# Designing a helical minibinder against FliJ

A helical protein surface poses an awkward chemical problem: a binder must fit between protruding side chains and bury nonpolar area without stranding polar groups away from water. The target here is the flagellar protein FliJ from Methylococcaceae, and the binder has 74 residues. Every structure and effect below is computed, and none is measured.

Target: MKKSDRIKTLVELKAEQEKNALKGLGIYQRKLTELENQVESLKSYRNEYQESFNQLGRDGIKISQVLEFKSFIDKLDQAIEGQEHAMCLCKEELMQKRKMWESIHHKTNGLQKVLDSTIAVETQLKSRKEQSEMDERASRLGRNSKDGI

Starting design: MSREEALEFVLSALEPHAKAVGLTEEELEEVKRAVLEEFEKLKDKEDLSPEEVGIKLVFEVKKGMEAVRERRAQ

Predicted structure:
């Protein structure tokens, strides 16, 4: 088994690790986008609910309705704050996943360069051997041709 | 807070909101039904917190209210 064959196996293993890391990075990116959309939708609904309550207040409103409105708005605001916190945590995880991928990527590239160099050396050695064998054959033919005159 | 408490919270807020925008009782029941159907679907998603369930139910309310408004504009 050639040295390059063993190194190629290692490159394939590292490339698989890199692909899995990139997949993980993509998962967190999609999660962040989903969280961003959820925050925007919650804020939009909160504003709509507030506007509806303001219109209702123009027609006279019971104190119990004011309290229910305030309670719901407070819980919506708590949900928005919770989702914004989840966004911050997701951004931190995304950063860590990106650093991990970058580390694996650099190691894979390094190993790929070793593989390419090893193949080049093996190819050069094969070419030198073949040229040497051709030179030996030509030398023997030249001796035979000289003897035949 | 439990998932059932999140459902009750969303439904209790829906009625005054529907009144404020002038939904009929039939339209209000339509939106309530959609929220309940979504809640049943979410029972299979055990990884969701009650807060996440509540948020998804709020989205269902928003969607139902928009559908009613679209029909009225026709």
């Amino acid at each position: 088994m050639k040295k390059s064959d063993r190194i190629k196996t290692l490159v394939e293993l590292k490339a698989e690790q890199e692909k899995n890391a990139l997949k993980g990075l993509g998962i967190y990116q999609r999660k962040l986008t989903e969280l961003e959309n959820q925050v925007e939708s919650l804020k939009s609904y909160r504003n709509e609910y507030q506007e509806s309550f303001n219109q209702l207040g123009r027609d006279g409103i019971k104190i119990s309705q004011v309290l229910e409105f305030k309670s719901f708005i407070d819980k919506l605001d708590q949900a928005i704050e919770g989702q914004e916190h989840a966004m911050c945590l997701c951004k931190e995880e995304l950063m860590q996943k990106r650093k991990m991928w970058e580390s694996i990527h650099h190691k894979t590239n390094g190993l790929q360069k070793v593989l390419d160099s090893t193949i080049a050396v093996e190819t050069q050695l094969k070419s030198r051997k073949e040229q040497s064998e051709m030179d030996e054959r030509a030398s023997r033919l030249g001796r035979n041709s000289k003897d035949g005159i | 807070m439990s998932r059932e408490e999140a459902l009750e919270f969303v439904l209790s807020a829906l009625e005054p909101h529907a009144k404020a925008v002038g939904l009929t009782e039939e339209e209000l029941e339509e939106v309530k039904r959609a929220v309940l159907e979504e809640f049943e679907k979410l029972k299979d998603k055990e990884d969701l917190s009650p807060e996440e369930v509540g948020i998804k139910l709020v989205f269902e309310v928003k969607k139902g209210m928009e559908a009613v408004r679209e029909r009225r504009a026709q």

The starting design has no reliable modelled pose. Each candidate is built from, and compared with, the working design, the best one so far.

## 1. F9N/V58M/R69A

Binder residues Phe9, in helix 1, and Val58 and Arg69, in helix 3, have no defined contacts yet. The F9N/V58M/R69A variant, modelled with the target, is seemingly a weaker binder. Its pose is also uncertain, so contacts offer no explanation.

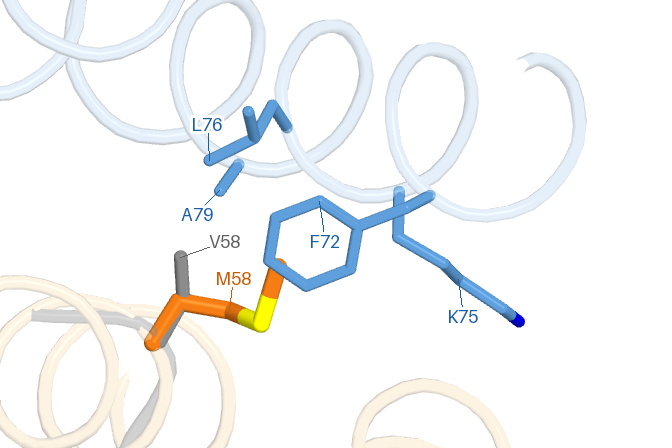
V58M near target Phe72, Lys75, Leu76 and Ala79, with the old binder overlaid on the new pose; the old side chain is gray, the new orange and the target blue. In every panel, a dashed line is a polar contact in that particular model; the text follows the consensus of the predictions, so the two can differ.

## 2. F9Y/A20E

This candidate adds a hydroxyl to Phe9 and a charge at Ala20, both in helix 1 and without known partners. F9Y/A20E is predicted to weaken binding. No dependable pose emerges to show why.

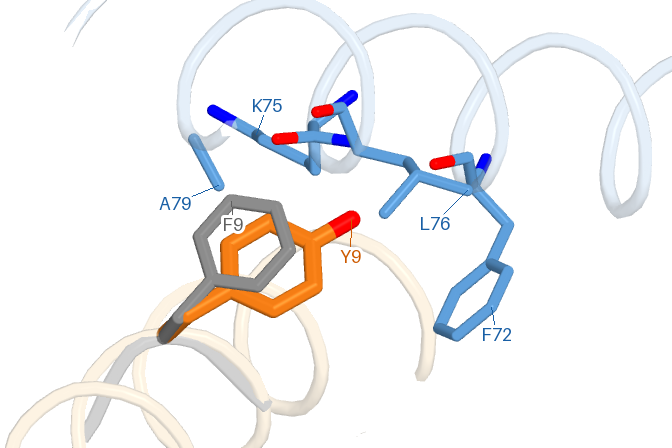
F9Y near target Phe72, Lys75 and Leu76, with the old binder overlaid on the new pose.

## 3. E15K

The charge is reversed at Glu15, another helix 1 residue without established contacts. The modelled interaction keeps about the strength of the working design. Lys15 finds no lasting partner, suggesting that it faces solvent.

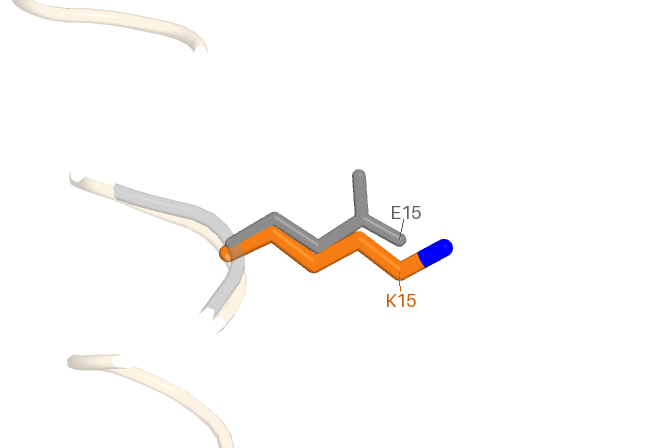
E15K, with no target residue close enough to draw.

## 4. H17L

Leucine replaces the polar ring of His17 in helix 1, whose partners are undefined. Predicted affinity goes down. The complex remains unresolved, leaving the cause open.

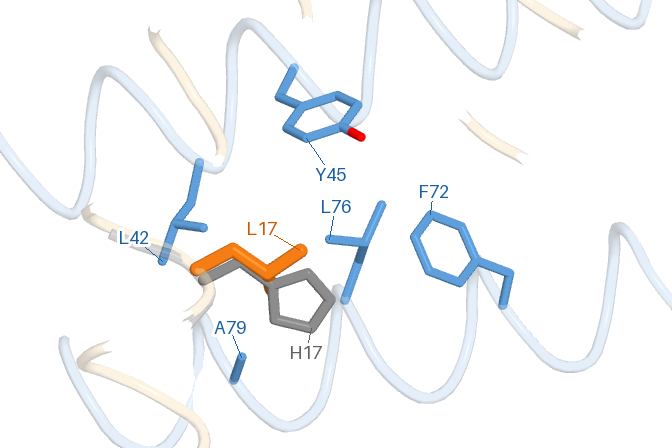
H17L near target Tyr45, Phe72 and Leu76, with the old binder overlaid on the new pose.

## 5. A20S/I55S/F59W

Serines replace Ala20 and helix 3's Ile55, while nearby Phe59 grows to tryptophan; none has assigned contacts. Introduced together, they produce a predicted loss in binding. Again there is no trustworthy pose to interpret, and the starting design stays.

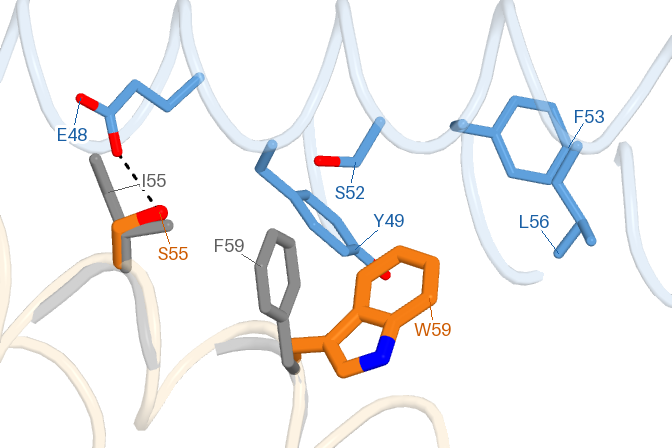
F59W/I55S near target Tyr49, Phe53 and Leu56, with the old binder overlaid on the new pose.

## 6. A20G/F59L

The same Ala20 and Phe59 now both shrink. Modelled in complex, this variant is seemingly a far stronger binder, and it becomes the working design.

A defined pose appears. Leu59 rests against target Gln38, Ser41 and Leu42, while Gly20 grazes Ser52 and Gln55. Less bulk may let the helices approach closely, although neither substitution is tested alone.

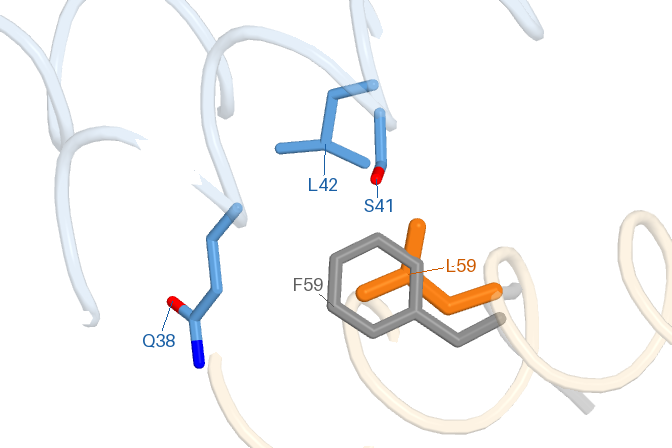
F59L beside target Gln38, Ser41 and Leu42.

## 7. V58M

Val58 sits among the target's Leu42, Tyr45 and Leu76. V58M is predicted to leave binding essentially unchanged, and is not kept.

The longer methionine also reaches Phe72 and Lys75, and binder Phe9 gains Ser71. However, binder His17 loses its hydrogen bond to Tyr45, Ile55 leaves Leu42, and Leu59 leaves Ser41. Gains and losses may cancel.

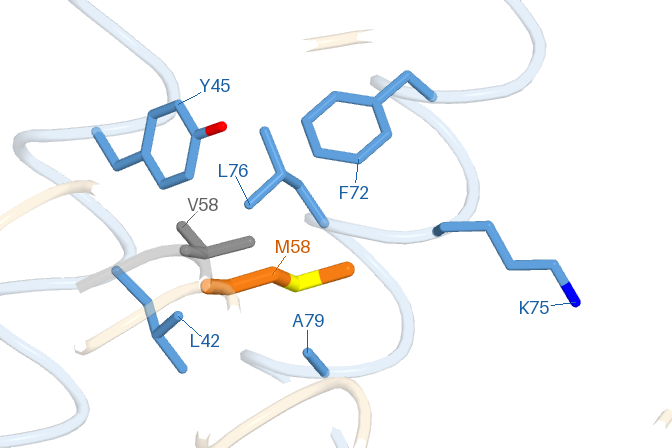
V58M among target Leu42, Tyr45, Phe72, Lys75 and Leu76.

## 8. A13W/G20T/L59T

In helix 1, Ala13 lies against target Tyr49 and Phe72, and Gly20 skims Ser52 and Gln55. Leu59 covers Gln38, Ser41 and Leu42. The modelled interaction loses a great deal of strength, and the pose becomes unreliable.

Tryptophan may crowd the target's rings, while the threonines add bulk at position 20 and remove nonpolar surface at 59. Any of these could be responsible.

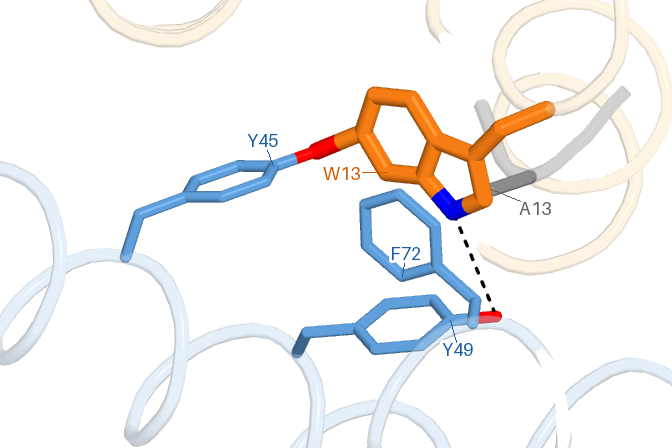
A13W beside target Tyr45, Tyr49 and Phe72.

## 9. I55T/V58M/R69K

Ile55 touches target Leu42, Ala79 and Gln83, Val58 meets Leu42, Tyr45 and Leu76, and Arg69 forms a salt bridge with Glu48. Predicted affinity goes up, and all three substitutions are carried forward.

Thr55 contacts Gln38 and Leu42 and hydrogen-bonds to Gln83, Met58 adds Phe72, and Lys69 has no stable partner. The pose shifts: binder Phe9 moves from Phe72 to Gln78, Ala13 trades Tyr49 for Lys75, and His17 exchanges its Tyr45 hydrogen bond for contact with Phe72. Since V58M alone was neutral, the gain probably needs another substitution, plausibly the threonine, whose hydroxyl suits glutamine.

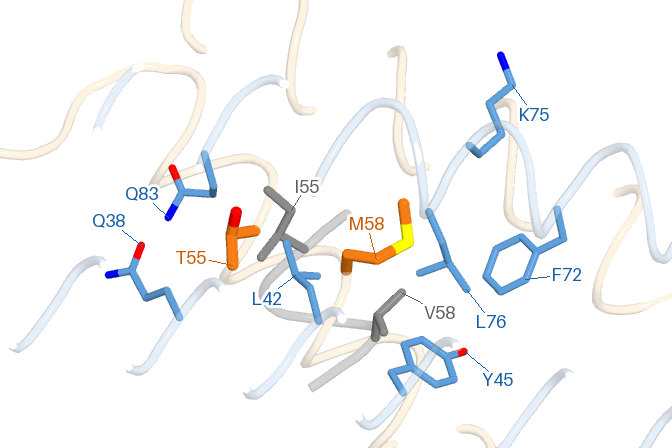
V58M/I55T among target Gln38, Leu42, Tyr45, Phe72, Leu76 and Gln83.

## 10. H17F/T55E/K56L

His17 leans on target Tyr49 and Phe72, Thr55 bonds to Gln83 beside Gln38 and Leu42, and binder Lys56 brushes Glu34 and Gln38. These substitutions produce a large predicted loss in binding.

No convincing pose remains. Placing a carboxylate against Leu42 could be costly, as could removing histidine's polar nitrogens, but the effects cannot be separated.

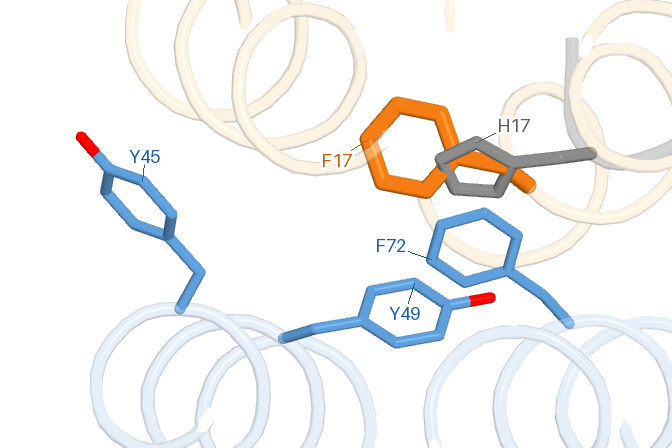
H17F beside target Tyr45, Tyr49 and Phe72.

## 11. P16L

Pro16, in helix 1, makes only glancing contact with target Glu68. The P16L variant, modelled with the target, is seemingly a stronger binder and becomes the working design.

Leu16 nestles among Phe53, Leu56, Gln65, Glu68 and Phe69. It probably fills a largely hydrophobic patch that proline cannot reach, and its backbone NH may steady the helix. The pose shifts again: binder Ser12 hydrogen-bonds to Glu68, Phe9 leaves Gln78 for Ser71 and Phe72, and Ala13 and His17 release Lys75 and Phe72, respectively.

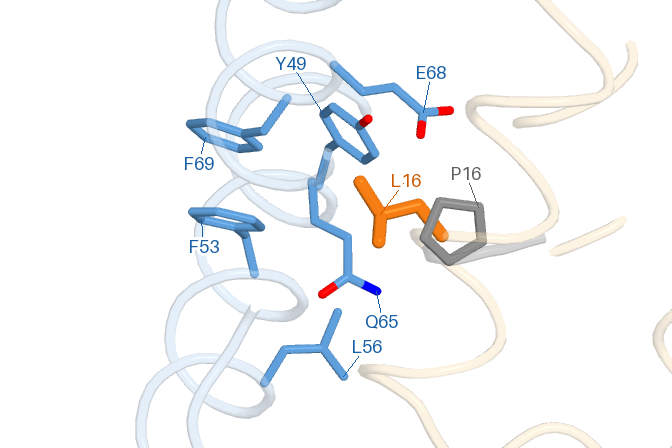
P16L among target Phe53, Leu56, Gln65, Glu68 and Phe69, with the old binder overlaid on the new pose.

## 12. F9G/L16M/V21Q

Phe9 covers target Ser71, Phe72 and Lys75, Leu16 fills the patch around Phe53 and Phe69, and Val21's backbone hydrogen-bonds to Ser52. F9G/L16M/V21Q is predicted to weaken binding sharply.

Gly9 only grazes Lys75, Met16 meets Ser71 instead of the patch, and Gln21 brushes Tyr49. Binder Ser12 and His17 lose their hydrogen bonds to Glu68 and Ser52, and Lys19 leaves Leu56. Helix 1 appears to lose its anchoring, though no single substitution can be blamed.

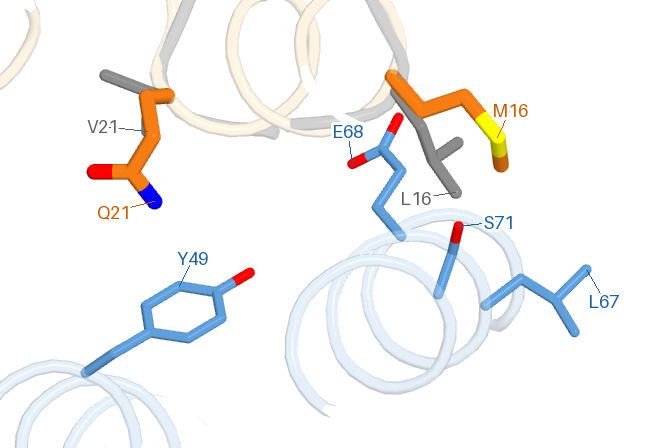
L16M/V21Q near target Tyr49, Leu67, Glu68 and Ser71, with the old binder overlaid on the new pose.

## 13. M58K/E66K

Met58 lies among target Tyr45, Phe72, Lys75 and Leu76, while Glu66 in helix 3 sits near the like-charged Glu48. The modelled interaction loses much of its strength, and the pose is no longer reliable.

Lys66 should relieve repulsion, so the likelier cause is Lys58, which brings a positive charge into a hydrophobic site beside Lys75. Neither is tested separately.

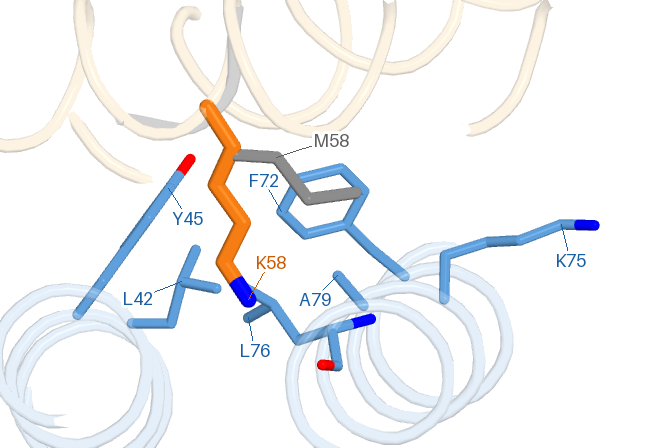
M58K among target Tyr45, Phe72, Lys75 and Leu76, with the variant overlaid on the earlier design's pose.

## 14. K19I

Lys19, in helix 1, rests against target Leu56. Predicted affinity stays about the same, so lysine remains.

Ile19 makes only slight contact with Leu56. Binder Ala13 gains a backbone hydrogen bond to Glu68, while Leu16 loses Phe53. Position 19 seems peripheral, with little to gain from hydrophobicity.

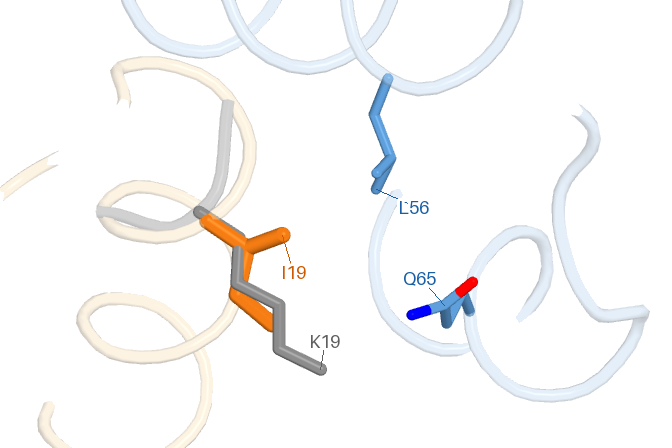
K19I near target Leu56 and Gln65.

## 15. F9I/K19H

Phe9 spans target Ser71, Phe72 and Lys75, and Lys19 touches Leu56. The substitutions produce no net change in predicted binding and are not adopted.

Ile9 retains Phe72 and Lys75, and His19 retains Leu56. Binder Ala13 gains a backbone bond to Glu68 and Met58 reaches Leu42, but Val21 loses its bond to Ser52. Nonpolar bulk may matter more than aromaticity at position 9.

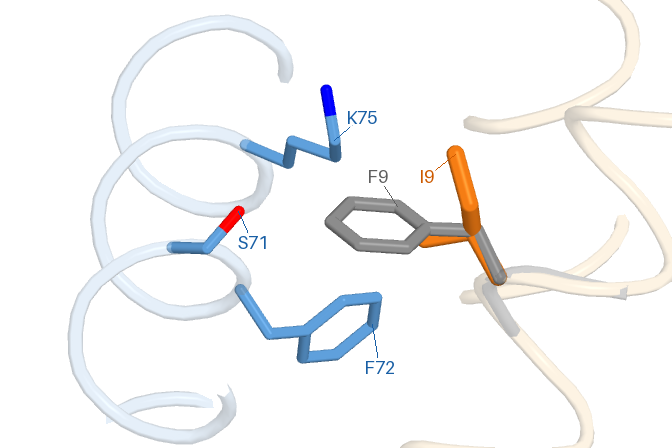
F9I beside target Ser71, Phe72 and Lys75.

## 16. V61L

Val61, in helix 3, lies against target Tyr45. Modelled in complex, V61L is seemingly no different as a binder, and valine stays.

Leu61 keeps that contact. Binder His17 gains a hydrogen bond to Tyr45 while Met58 loses touch with it, suggesting an even exchange around the ring.

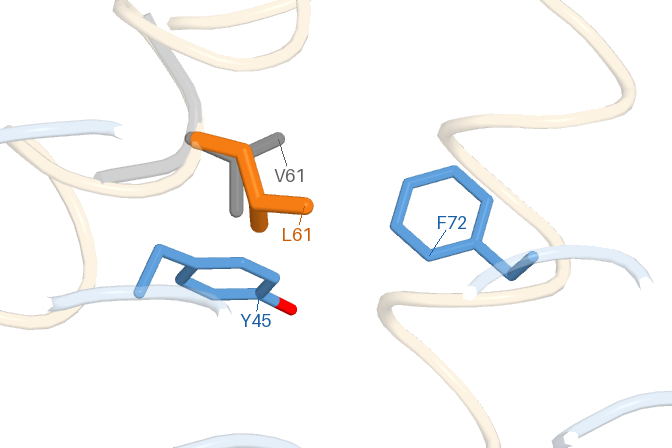
V61L beside target Tyr45 and Phe72.

## The resulting design and what FliJ favors

The best design is candidate 11, carrying P16L/A20G/I55T/V58M/F59L/R69K. It has a confidently modelled interface and is predicted to bind far better than the start.

Final design: MSREEALEFVLSALELHAKGVGLTEEELEEVKRAVLEEFEKLKDKEDLSPEEVGTKLMLEVKKGMEAVKERRAQ

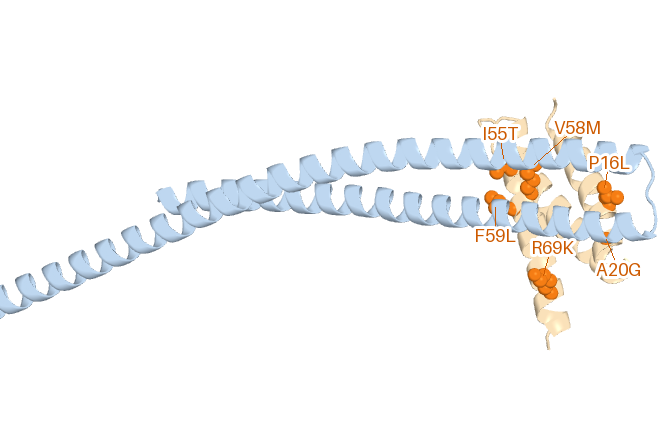
The final complex, with the target pale blue, the binder pale orange and side chains that differ from the start as orange spheres.

On helix 1, the predictions favor leucine at binder position 16, against target Phe53, Leu56 and Phe69; this is the only improvement isolated to one substitution. They also favor a sizeable hydrophobe at 9 over Phe72 and, more tentatively, small residues at 13 and 20. Ser12 supplies a hydrogen bond to Glu68, while His17 meets Tyr45 and Tyr49 and, like Val21, bonds to Ser52 through its backbone.

On helix 3, they favor uncharged, nonpolar side chains at 58, against Tyr45 and Leu76, at 59, against Leu42, and at 61, against Tyr45. Threonine suits 55, though in the final model it touches Ala79 and Gln83 without the earlier hydrogen bond. Binder Lys62 hydrogen-bonds to Ser44, and both Lys62 and Lys69 now form salt bridges with Glu48. Positions 15 and 19 appear tolerant.

The predictions argue against proline at 16 and against replacing His17 with a hydrophobe. On evidence from combined substitutions only, they also discourage charge at 55 or 58, bulk at 13 or 20, and removing the side chain at 9.